The target was phosphoribosylamine–glycine ligase from Enterobacterales, possibly just one domain of it: MKVLVIGNGGREHALAWKAAQSPLVDTVFVAPGNAGTALEPALQNVAIGVTDIPALLSFAQNEKIDLTSSARKRRW

The starting binder was an antibody Fv, numbered here sequentially along each chain: VH: QVQLQESGAEVMKPGASVKISCKATGYPITDSSMEWVKQRPGHGLEWIGEIKIFSGKTYYNEKFKGKATFTADTSSNTAYMQLSSLTSEDSAVYYCARSGIRRQYWGQGTTLTVSS VL: DIELTQSPATLSVTPGDSVSLSCRASQSTPTPPHWYQQKSHESPRLLIKYAYRRLSGIPSRFSGSGSGTDFTLSINSVETEDFGMYFCQQIYNSTYTFGGGTKLEIK

This is the structural model for those sequences.
């Protein structure tokens, strides 16, 4: 399973790190992430801003993301 | 232990179809996507596509649309790739692979020879 | 479509030499490429994900670098077990593409 976390804060870092602990999750992307998430071996930053919805949708389709999480949408 | 066992080598005539199997042991195939890769001598590796087995969703490299078809049988824990309208360009080794960066595993490869 | 150009096509070295393998993409993408090794008569093996991150069990003599469209796999002090083919791979438009490969062979 591929997961996309949208955000650049500590809450998104914690969500992304927790998702990466699941044995069913292969990769967790963080868009855009921050310096902390860049240092996490299990996380992959993607240089796409939180408000660039067209680029985020295109990324999710292109990378075949299974699950997307955002601080503004609490569906995770 | 995770293992992917592909079906044995095939010799086929042009115009025929072939179905290559990939049996998984050590995990349920619904846990991951199954990818398929072609390798011809001197041509390197070509990604054919993948099936997300849980949902049945498929993704094909444009080059292989109409050529390759992916299916899976969860009761036998086996993925399949069918190649249709075979030509000599289809002669290659075909790999199945468990999708993923963390737990990637590859089958041993299936050699397909298409000759008249 | 994206093209991945690997160079050189063949690299002949003596064990103990250090080498660099190039992968050039025809365009930039949001995620960087992966690196695979394939030894003779074996299936491919993932070495480095997202250009820089070695998988567990991969020797530290392997490292990745680069950005944008230009990426490099480096092997410090090549060992006899390292000879074989090396491929870069990148996703674009839901499709994975492999480079043409670099053959690392004994001199």
């Amino acid at each position: 399973m591929k997961v996309l976390v949208i955000g650049n804060g500590g809450r998104e870092h914690a969500l992304a790190w927790k998702a990466a602990q699941s044995p069913l999750v292969d990769t967790v992307f963080v868009a855009p992430g921050n310096a902390g998430t860049a240092l996490e071996p299990a996380l992959q930053n993607v240089a796409i801003g939180v408000t660039d919805i067209p680029a985020l949708l295109s990324f999710a389709q292109n990378e075949k993301i299974d699950l997307t999480s955002s601080a503004r949408k609490r569906r995770w | 232990q995770v293992q992917l066992q592909e079906s044995g080598a095939e010799v086929m005539k042009p115009g025929a179809s072939v179905k290559i199997s990939c049996k998984a042991t050590g995990y349920p195939i619904t846990d991951s996507s199954m990818e398929w890769v072609k390798q011809r001598p001197g041509h390197g590796l070509e990604w054919i596509g993948e099936i997300k087995i849980f949902s049945g969703k498929t993704y094909y490299n444009e080059k292989f649309k109409g050529k390759a078809t992916f299916t899976a049988d969860t009761s036998s824990n086996t993925a399949y790739m069918q190649l249709s309208s075979l030509t000599s360009e289809d002669s290659a080794v075909y790999y199945c692979a468990r999708s993923g960066i963390r737990r990637q595993y590859w089958g041993q490869g299936t050699t397909l020879t298409v000759s008249s | 479509d994206i093209e991945l150009t690997q160079s050189p096509a063949t690299l002949s070295v003596t064990p103990g030499d250090s080498v660099s393998l190039s992968c050039r993409a025809s365009q930039s993408t949001p995620t960087p490429p992966h690196w695979y090794q394939q030894k003779s008569h074996e299936s491919p093996r993932l070495l480095i994900k997202y250009a820089y991150r070695r998988l567990s069990g991969i020797p530290s003599r392997f490292s990745g670098s680069g950005s944008g469209t230009d990426f490099t796999l480096s092997i410090n002090s090549v060992e006899t077990e390292d000879f074989g083919m090396y491929f870069c791979q990148q996703i674009y438009n839901s499709t994975y593409t492999f480079g043409g490969g670099t053959k690392l062979e004994i001199k």

The site on the target ran from Met1 and Lys2 across residues 20–29 and 38–44 to a stretch from Phe59 to Asp66, mixing helix, strand and loop. Nothing here was measured: the structures and the binding outcomes are all computed predictions.

The first step was light-chain Lys49→Asp/Tyr96→Phe, and in a word, the prediction was worse. Tyr96, in CDR-L3, had hydrogen-bonded to target Lys2, which phenylalanine cannot do without the hydroxyl. Framework position 49 also lost its faint contact with target Pro41. Either could have mattered, and the starting sequence remained the working design.

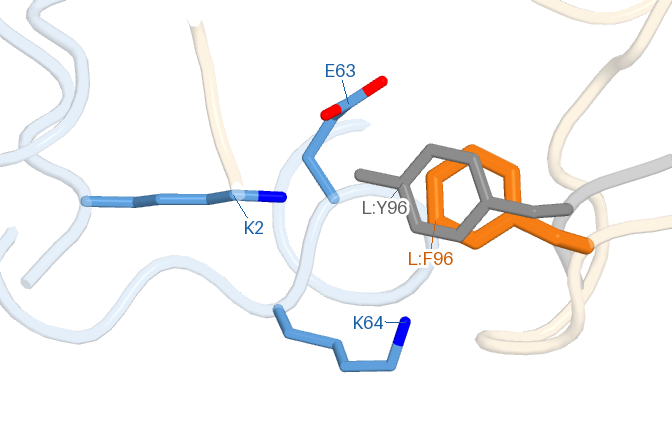
Light-chain Tyr96→Phe near target Lys2, Glu63 and Lys64, with the old side chain in gray, the new one in orange and target residues in blue. The close-ups each come from a single predicted structure, whose polar contacts are dashed; the description keeps to bonds found in a majority of the models.

Heavy-chain Asp31→Glu/Ser55→Asn was expected to strengthen the complex, and both mutations were kept. Glu31, in CDR-H1, rested against target Leu24 as the aspartate had, while Asn55, in CDR-H2, now grazed target Asp66. Neighboring heavy-chain Phe54 picked up target Met1, which may have helped, though some light-chain packing was lost.

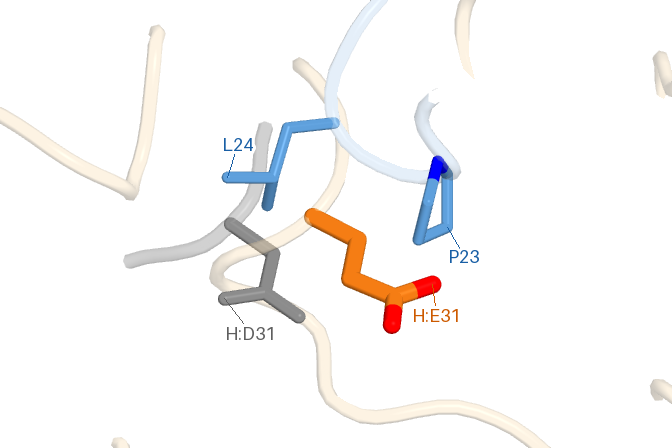
Heavy-chain Asp31→Glu beside target Pro23 and Leu24.

The variant with heavy-chain Glu50→Asp and light-chain Ser94→Trp lost predicted affinity and was dropped. The shorter acid still formed a salt bridge with target Lys64. In CDR-L3, however, tryptophan gave up the serine's hydrogen bond to the backbone of target Gln61, along with some backbone bonding to target Asn62 and Lys64. A bulky ring may have kept the loop from settling closely.

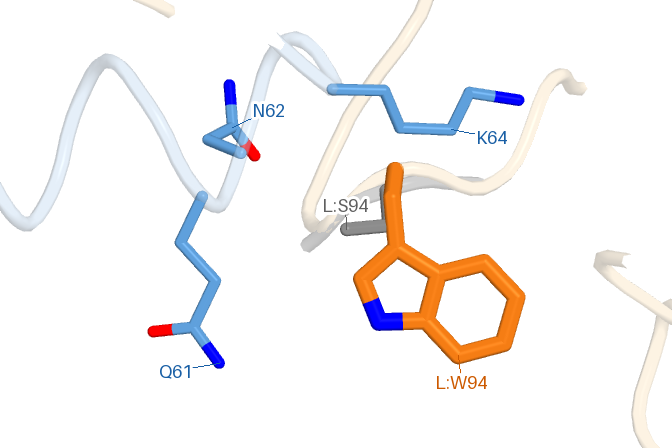
Light-chain Ser94→Trp with target Gln61, Asn62 and Lys64.

Next came heavy-chain Tyr59→Glu with light-chain Tyr92→His. The computed verdict was a large loss, so both tyrosines stayed. Glu59 still lay against target Lys64 but formed no salt bridge, and it probably covered the lysine's long hydrocarbon stem less well than a ring. Position 92 only skimmed target Asn62 either way. Hydrogen bonds from CDR-H3 to target Val25 and Asp26 also disappeared.

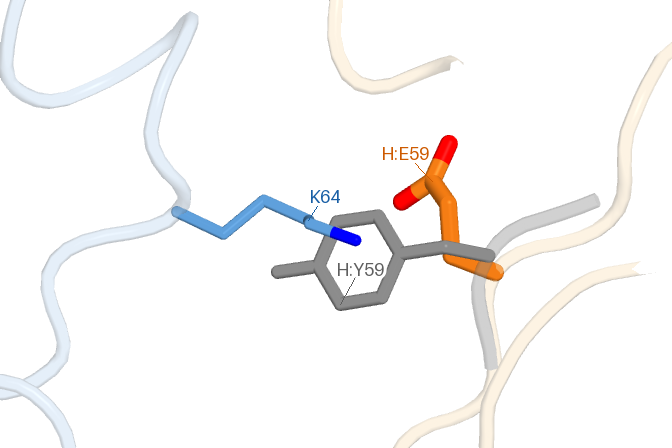
Heavy-chain Tyr59→Glu next to target Lys64.

Under heavy-chain Phe54→Trp/Ile101→Tyr, modelled binding was essentially unaffected. Trp54 covered target Met1 and Asp66 just as phenylalanine had. In CDR-H3, Tyr101 added packing against target Asp26 and Ala42, but hydrogen bonds to the backbone of target Val25 and Pro41 were lost elsewhere. The changes may have cancelled out, and neither mutation was adopted.

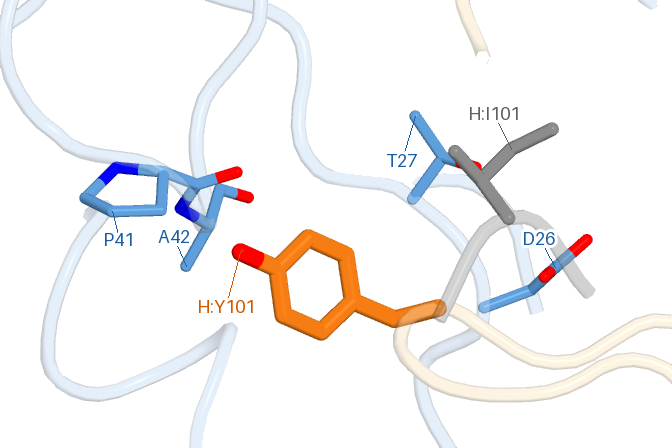
Heavy-chain Ile101→Tyr among target Asp26, Thr27, Pro41 and Ala42.

The light-chain mutant Thr31→Asp/Tyr50→Asn/Tyr92→Leu had diminished predicted binding and was set aside. Thr31, in CDR-L1, had hydrogen-bonded to target Glu63. Aspartate bonded to target Asn62 instead and put a negative charge beside that glutamate, a likely source of repulsion. Asn50, in CDR-L2, gained a hydrogen bond to target Gln44 but lost target Phe29, while Leu92 stayed peripheral.

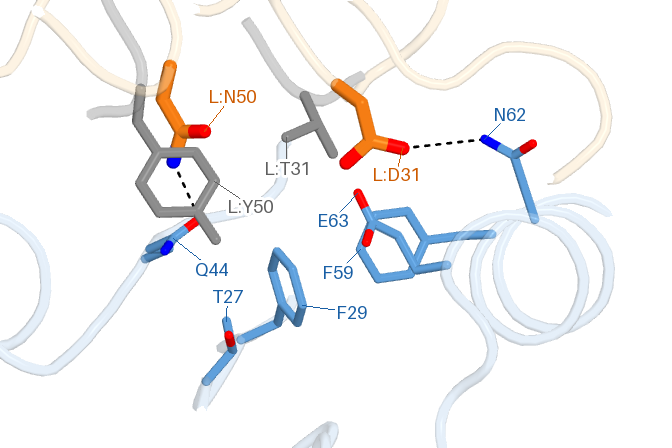
Light-chain Thr31→Asp/Tyr50→Asn with target Phe29, Gln44, Asn62 and Glu63.

If I had to sum up the prediction for heavy-chain Ser99→Gly with light-chain Ser94→Thr, I'd say worse. Position 99, in CDR-H3, remained at the fringe of target Asp26. Thr94 held on to target Lys64 but lost the hydrogen bonds to target Gln61 and Asn62, suggesting that even an extra methyl group was awkward there. Light-chain Thr31 also let go of target Glu63. New heavy-chain contacts apparently did not compensate, and the pair was dropped.

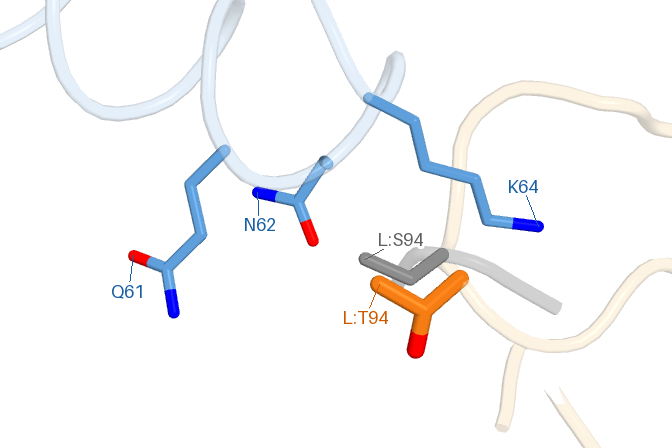
Light-chain Ser94→Thr with target Gln61, Asn62 and Lys64.

Heavy-chain Phe54→Trp with light-chain Arg53→Phe was expected to leave the complex about as stable as before. Trp54 again matched the phenylalanine's contacts. In CDR-L2, position 53 exchanged hydrogen bonds to the backbone of target Glu40 and Leu43 for packing against target Pro41. Aromatic rings often sit well on proline, so this may have been an even trade. The working design stood.

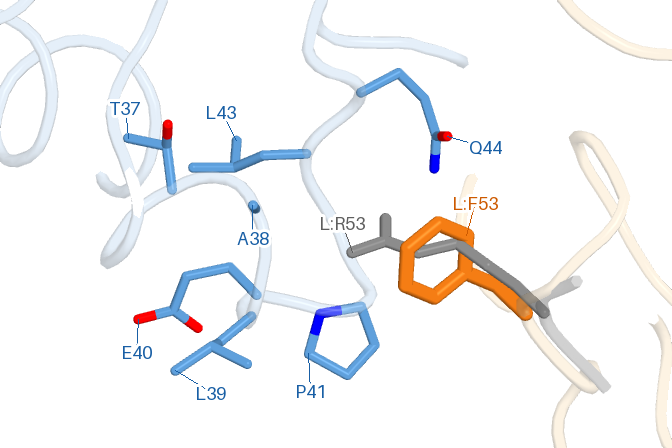
Light-chain Arg53→Phe beside target Glu40, Pro41 and Leu43.

The variant with heavy-chain Gly100→Thr and light-chain Ser94→Gly gained predicted affinity and became the working design. Gly94 lost the bond to target Gln61 but kept backbone hydrogen bonds to target Asn62 and Lys64, so a close main-chain fit may matter more there than any side chain. Thr100 hardly reached target Asp26, yet its neighbor, heavy-chain Ile101, traded a hydrogen bond for packing against target Ala20, Asp26 and Thr27. Either mutation could have supplied the gain.

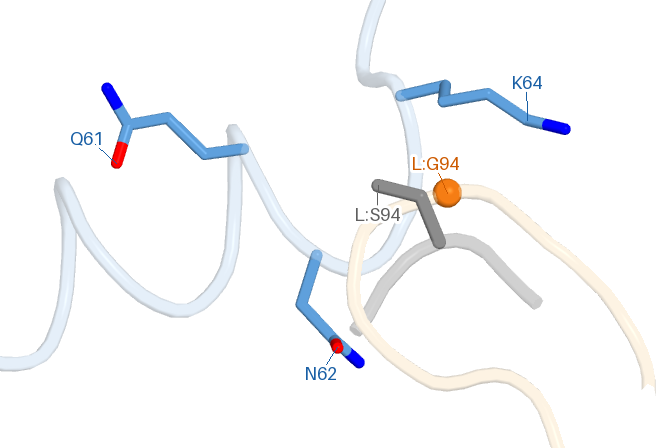
Light-chain Ser94→Gly with target Gln61, Asn62 and Lys64.

For heavy-chain Asn55→Ser/Ser99→Glu, the computed verdict was neutral. Restoring serine removed the light touch on target Asp66, hinting that Asn55 was not essential. Glu99 came up against target Asp26, where added contact may have been offset by bringing acids together. Neither was carried forward.

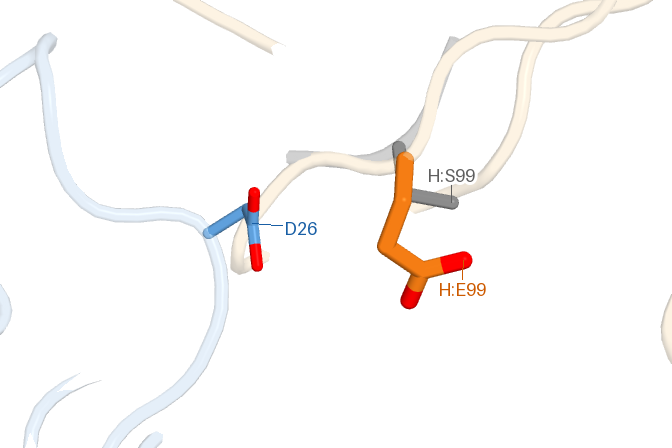
Heavy-chain Ser99→Glu next to target Asp26.

With heavy-chain Phe54→Arg and light-chain Pro30→Ile, modelled binding was worse. Arg54 lost the ring's packing against target Met1 and Asp66, merely brushing target Met1 and Leu24 and forming no salt bridge with the aspartate. In CDR-L1, Ile30 kept target Phe59 and swapped target Asn62 for Ile48, though removing proline may have loosened the loop. Both were discarded.

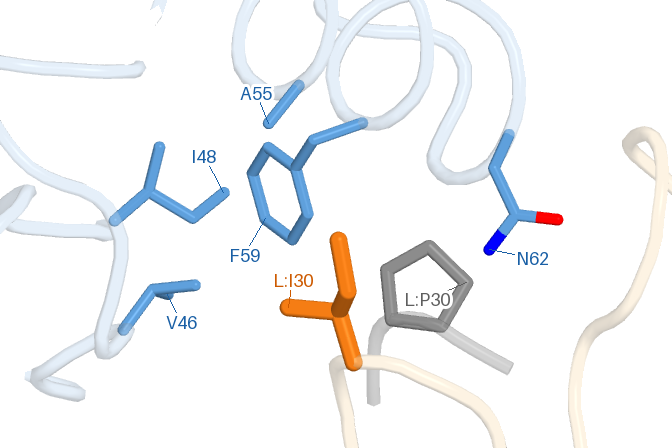
Light-chain Pro30→Ile near target Ile48, Phe59 and Asn62.

The mutant combining heavy-chain Ser32→Gly/Thr58→Ile with light-chain Thr31→Ser showed enhanced predicted binding, and all three mutations joined the working design. Ser31 kept the hydrogen bond to target Glu63 while giving up target Phe59, consistent with a small neutral hydroxyl being enough. Gly32 just reached target Leu24, Ile58 made no lasting contact, and heavy-chain Ile101 extended its packing to target Val25. These modest shifts did not clearly explain the gain.

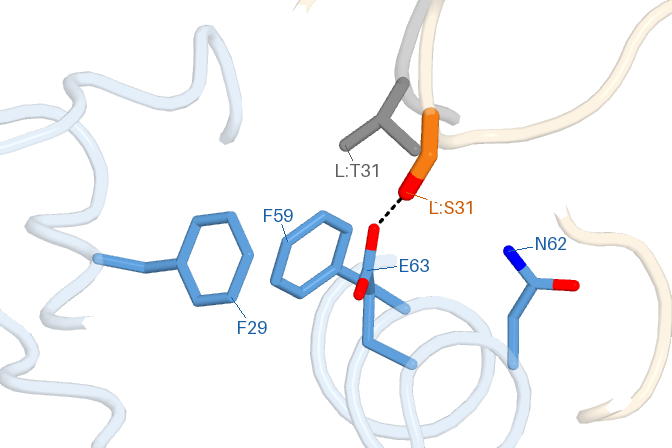
Light-chain Thr31→Ser with target Phe29, Phe59, Asn62 and Glu63.

My one-word summary of the prediction for heavy-chain Glu31→Tyr with light-chain Tyr50→Ser/Tyr92→Met would be neutral. Tyr31 lay against target Pro23 and Leu24, as the glutamate did, and Met92 stayed marginal to target Asn62. Ser50 traded target Phe29 for a hydrogen bond to target Gln44. Asparagine had made that same trade, so the earlier loss more plausibly came from light-chain Asp31. The working design was unchanged.

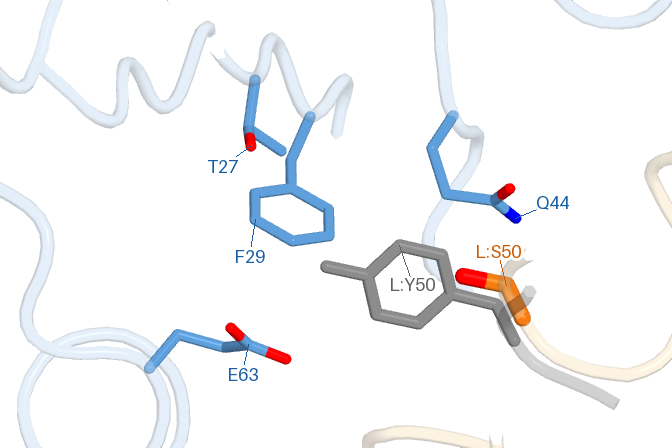
Light-chain Tyr50→Ser near target Thr27, Phe29 and Gln44.

Heavy-chain Lys52→Tyr with light-chain Tyr96→Gly was expected to weaken the complex greatly and went no further. Lys52, in CDR-H2, had made a salt bridge with target Asp66 and a hydrogen bond to the backbone of target Lys64, and tyrosine preserved neither. Gly96 lost the bond to target Lys2, and heavy-chain Ile101 slipped off target Ala20, Val25 and Asp26. Removing polar anchors from both chains probably disturbed the whole fit.

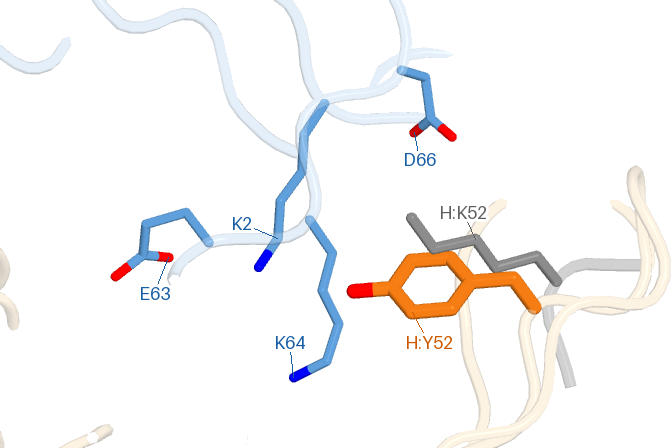
Heavy-chain Lys52→Tyr among target Lys2, Lys64 and Asp66.

The heavy-chain Phe54→Val/Arg102→Ser variant kept its predicted affinity but was not adopted. Val54 still touched target Met1 and exchanged target Asp66 for Leu24, while heavy-chain Asn55 gained a hydrogen bond to that aspartate. Arg102, in CDR-H3, had begun by bonding to the target's backbone but by now had no stable contact, which may be why serine could replace it.

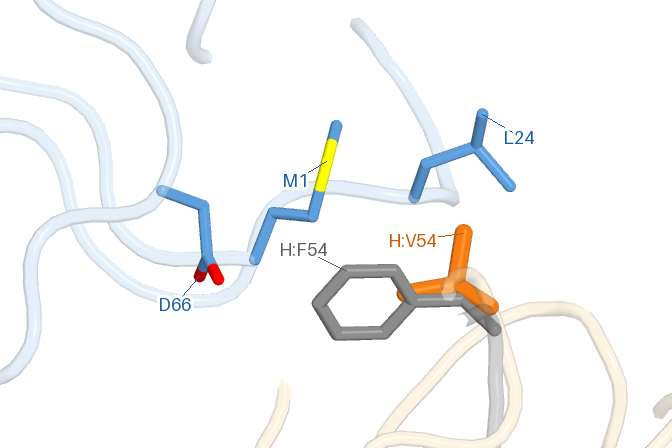
Heavy-chain Phe54→Val with target Met1, Leu24 and Asp66.

Heavy-chain Phe54→Ile with light-chain Gly94→Val came out as a computed loss and was dropped. Ile54 reached only target Leu24, losing the Met1 contact that tryptophan and valine had preserved. Val94 kept the backbone hydrogen bonds and added packing against target Lys64, so its contacts showed no obvious defect. Still, every variant with a residue larger than serine there had fared worse.

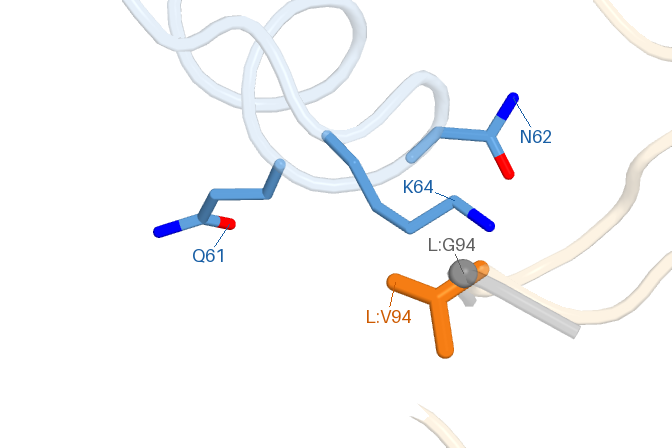
Light-chain Gly94→Val with target Gln61, Asn62 and Lys64.

Under heavy-chain Glu31→Tyr with light-chain Ile91→Ser, predicted binding was worse, and the working design stayed. Tyr31 again kept target Pro23 and Leu24 and had appeared in a neutral step, so suspicion fell on CDR-L3. There, Ser91 replaced isoleucine's packing against target Glu63 with a hydrogen bond to target Asn62. Heavy-chain Ile101 also lost much of its packing, despite a new salt bridge between heavy-chain Arg98 and target Asp26.

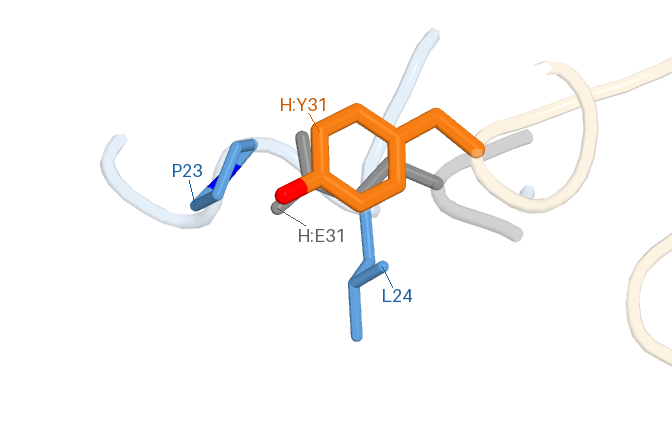
Heavy-chain Glu31→Tyr beside target Pro23 and Leu24.

The best design overall carried heavy-chain Asp31→Glu/Ser32→Gly/Ser55→Asn/Thr58→Ile/Gly100→Thr and light-chain Thr31→Ser/Ser94→Gly. It was predicted to bind far better than the start, with a confidently modelled interface.

Its sequence was: VH: QVQLQESGAEVMKPGASVKISCKATGYPITEGSMEWVKQRPGHGLEWIGEIKIFNGKIYYNEKFKGKATFTADTSSNTAYMQLSSLTSEDSAVYYCARSTIRRQYWGQGTTLTVSS VL: DIELTQSPATLSVTPGDSVSLSCRASQSTPSPPHWYQQKSHESPRLLIKYAYRRLSGIPSRFSGSGSGTDFTLSINSVETEDFGMYFCQQIYNGTYTFGGGTKLEIK

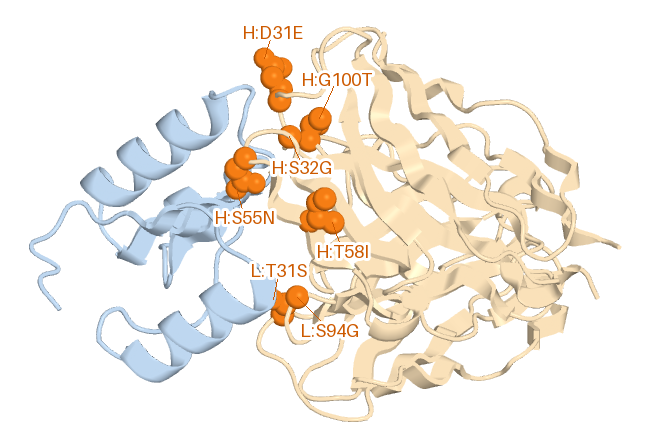
The final complex, with the target in pale blue, the binder in pale orange and side chains that differ from the start as orange spheres.

So what does this target want? Mutations always came in groups, so single-position lessons are inferences, but the predictions favored a firm grip on the target's Asn62–Asp66 stretch. On the heavy chain, that meant Lys52 pairing with target Asp66, and an acid at 50 plus the Tyr59 ring meeting target Lys64. On the light chain, it meant a small neutral hydroxyl at 31 and hydrophobic Ile91 against target Glu63, glycine at 94 for backbone bonding, and Tyr96 to reach target Lys2.

Around that core, the predictions favored nonpolar packing: heavy-chain Ile101 across target Ala20, Val25–Thr27 and Ala42, a hydrophobic heavy-chain residue 54 that reaches target Met1, and light-chain Pro30 against target Phe59. Heavy-chain 31 and 102 and light-chain 50 and 53 looked more forgiving. The changes to avoid, on these predictions, were an acid beside target Glu63, anything larger than serine at light-chain 94, and removal of heavy-chain Lys52, heavy-chain Tyr59 or the hydroxyl of light-chain Tyr96.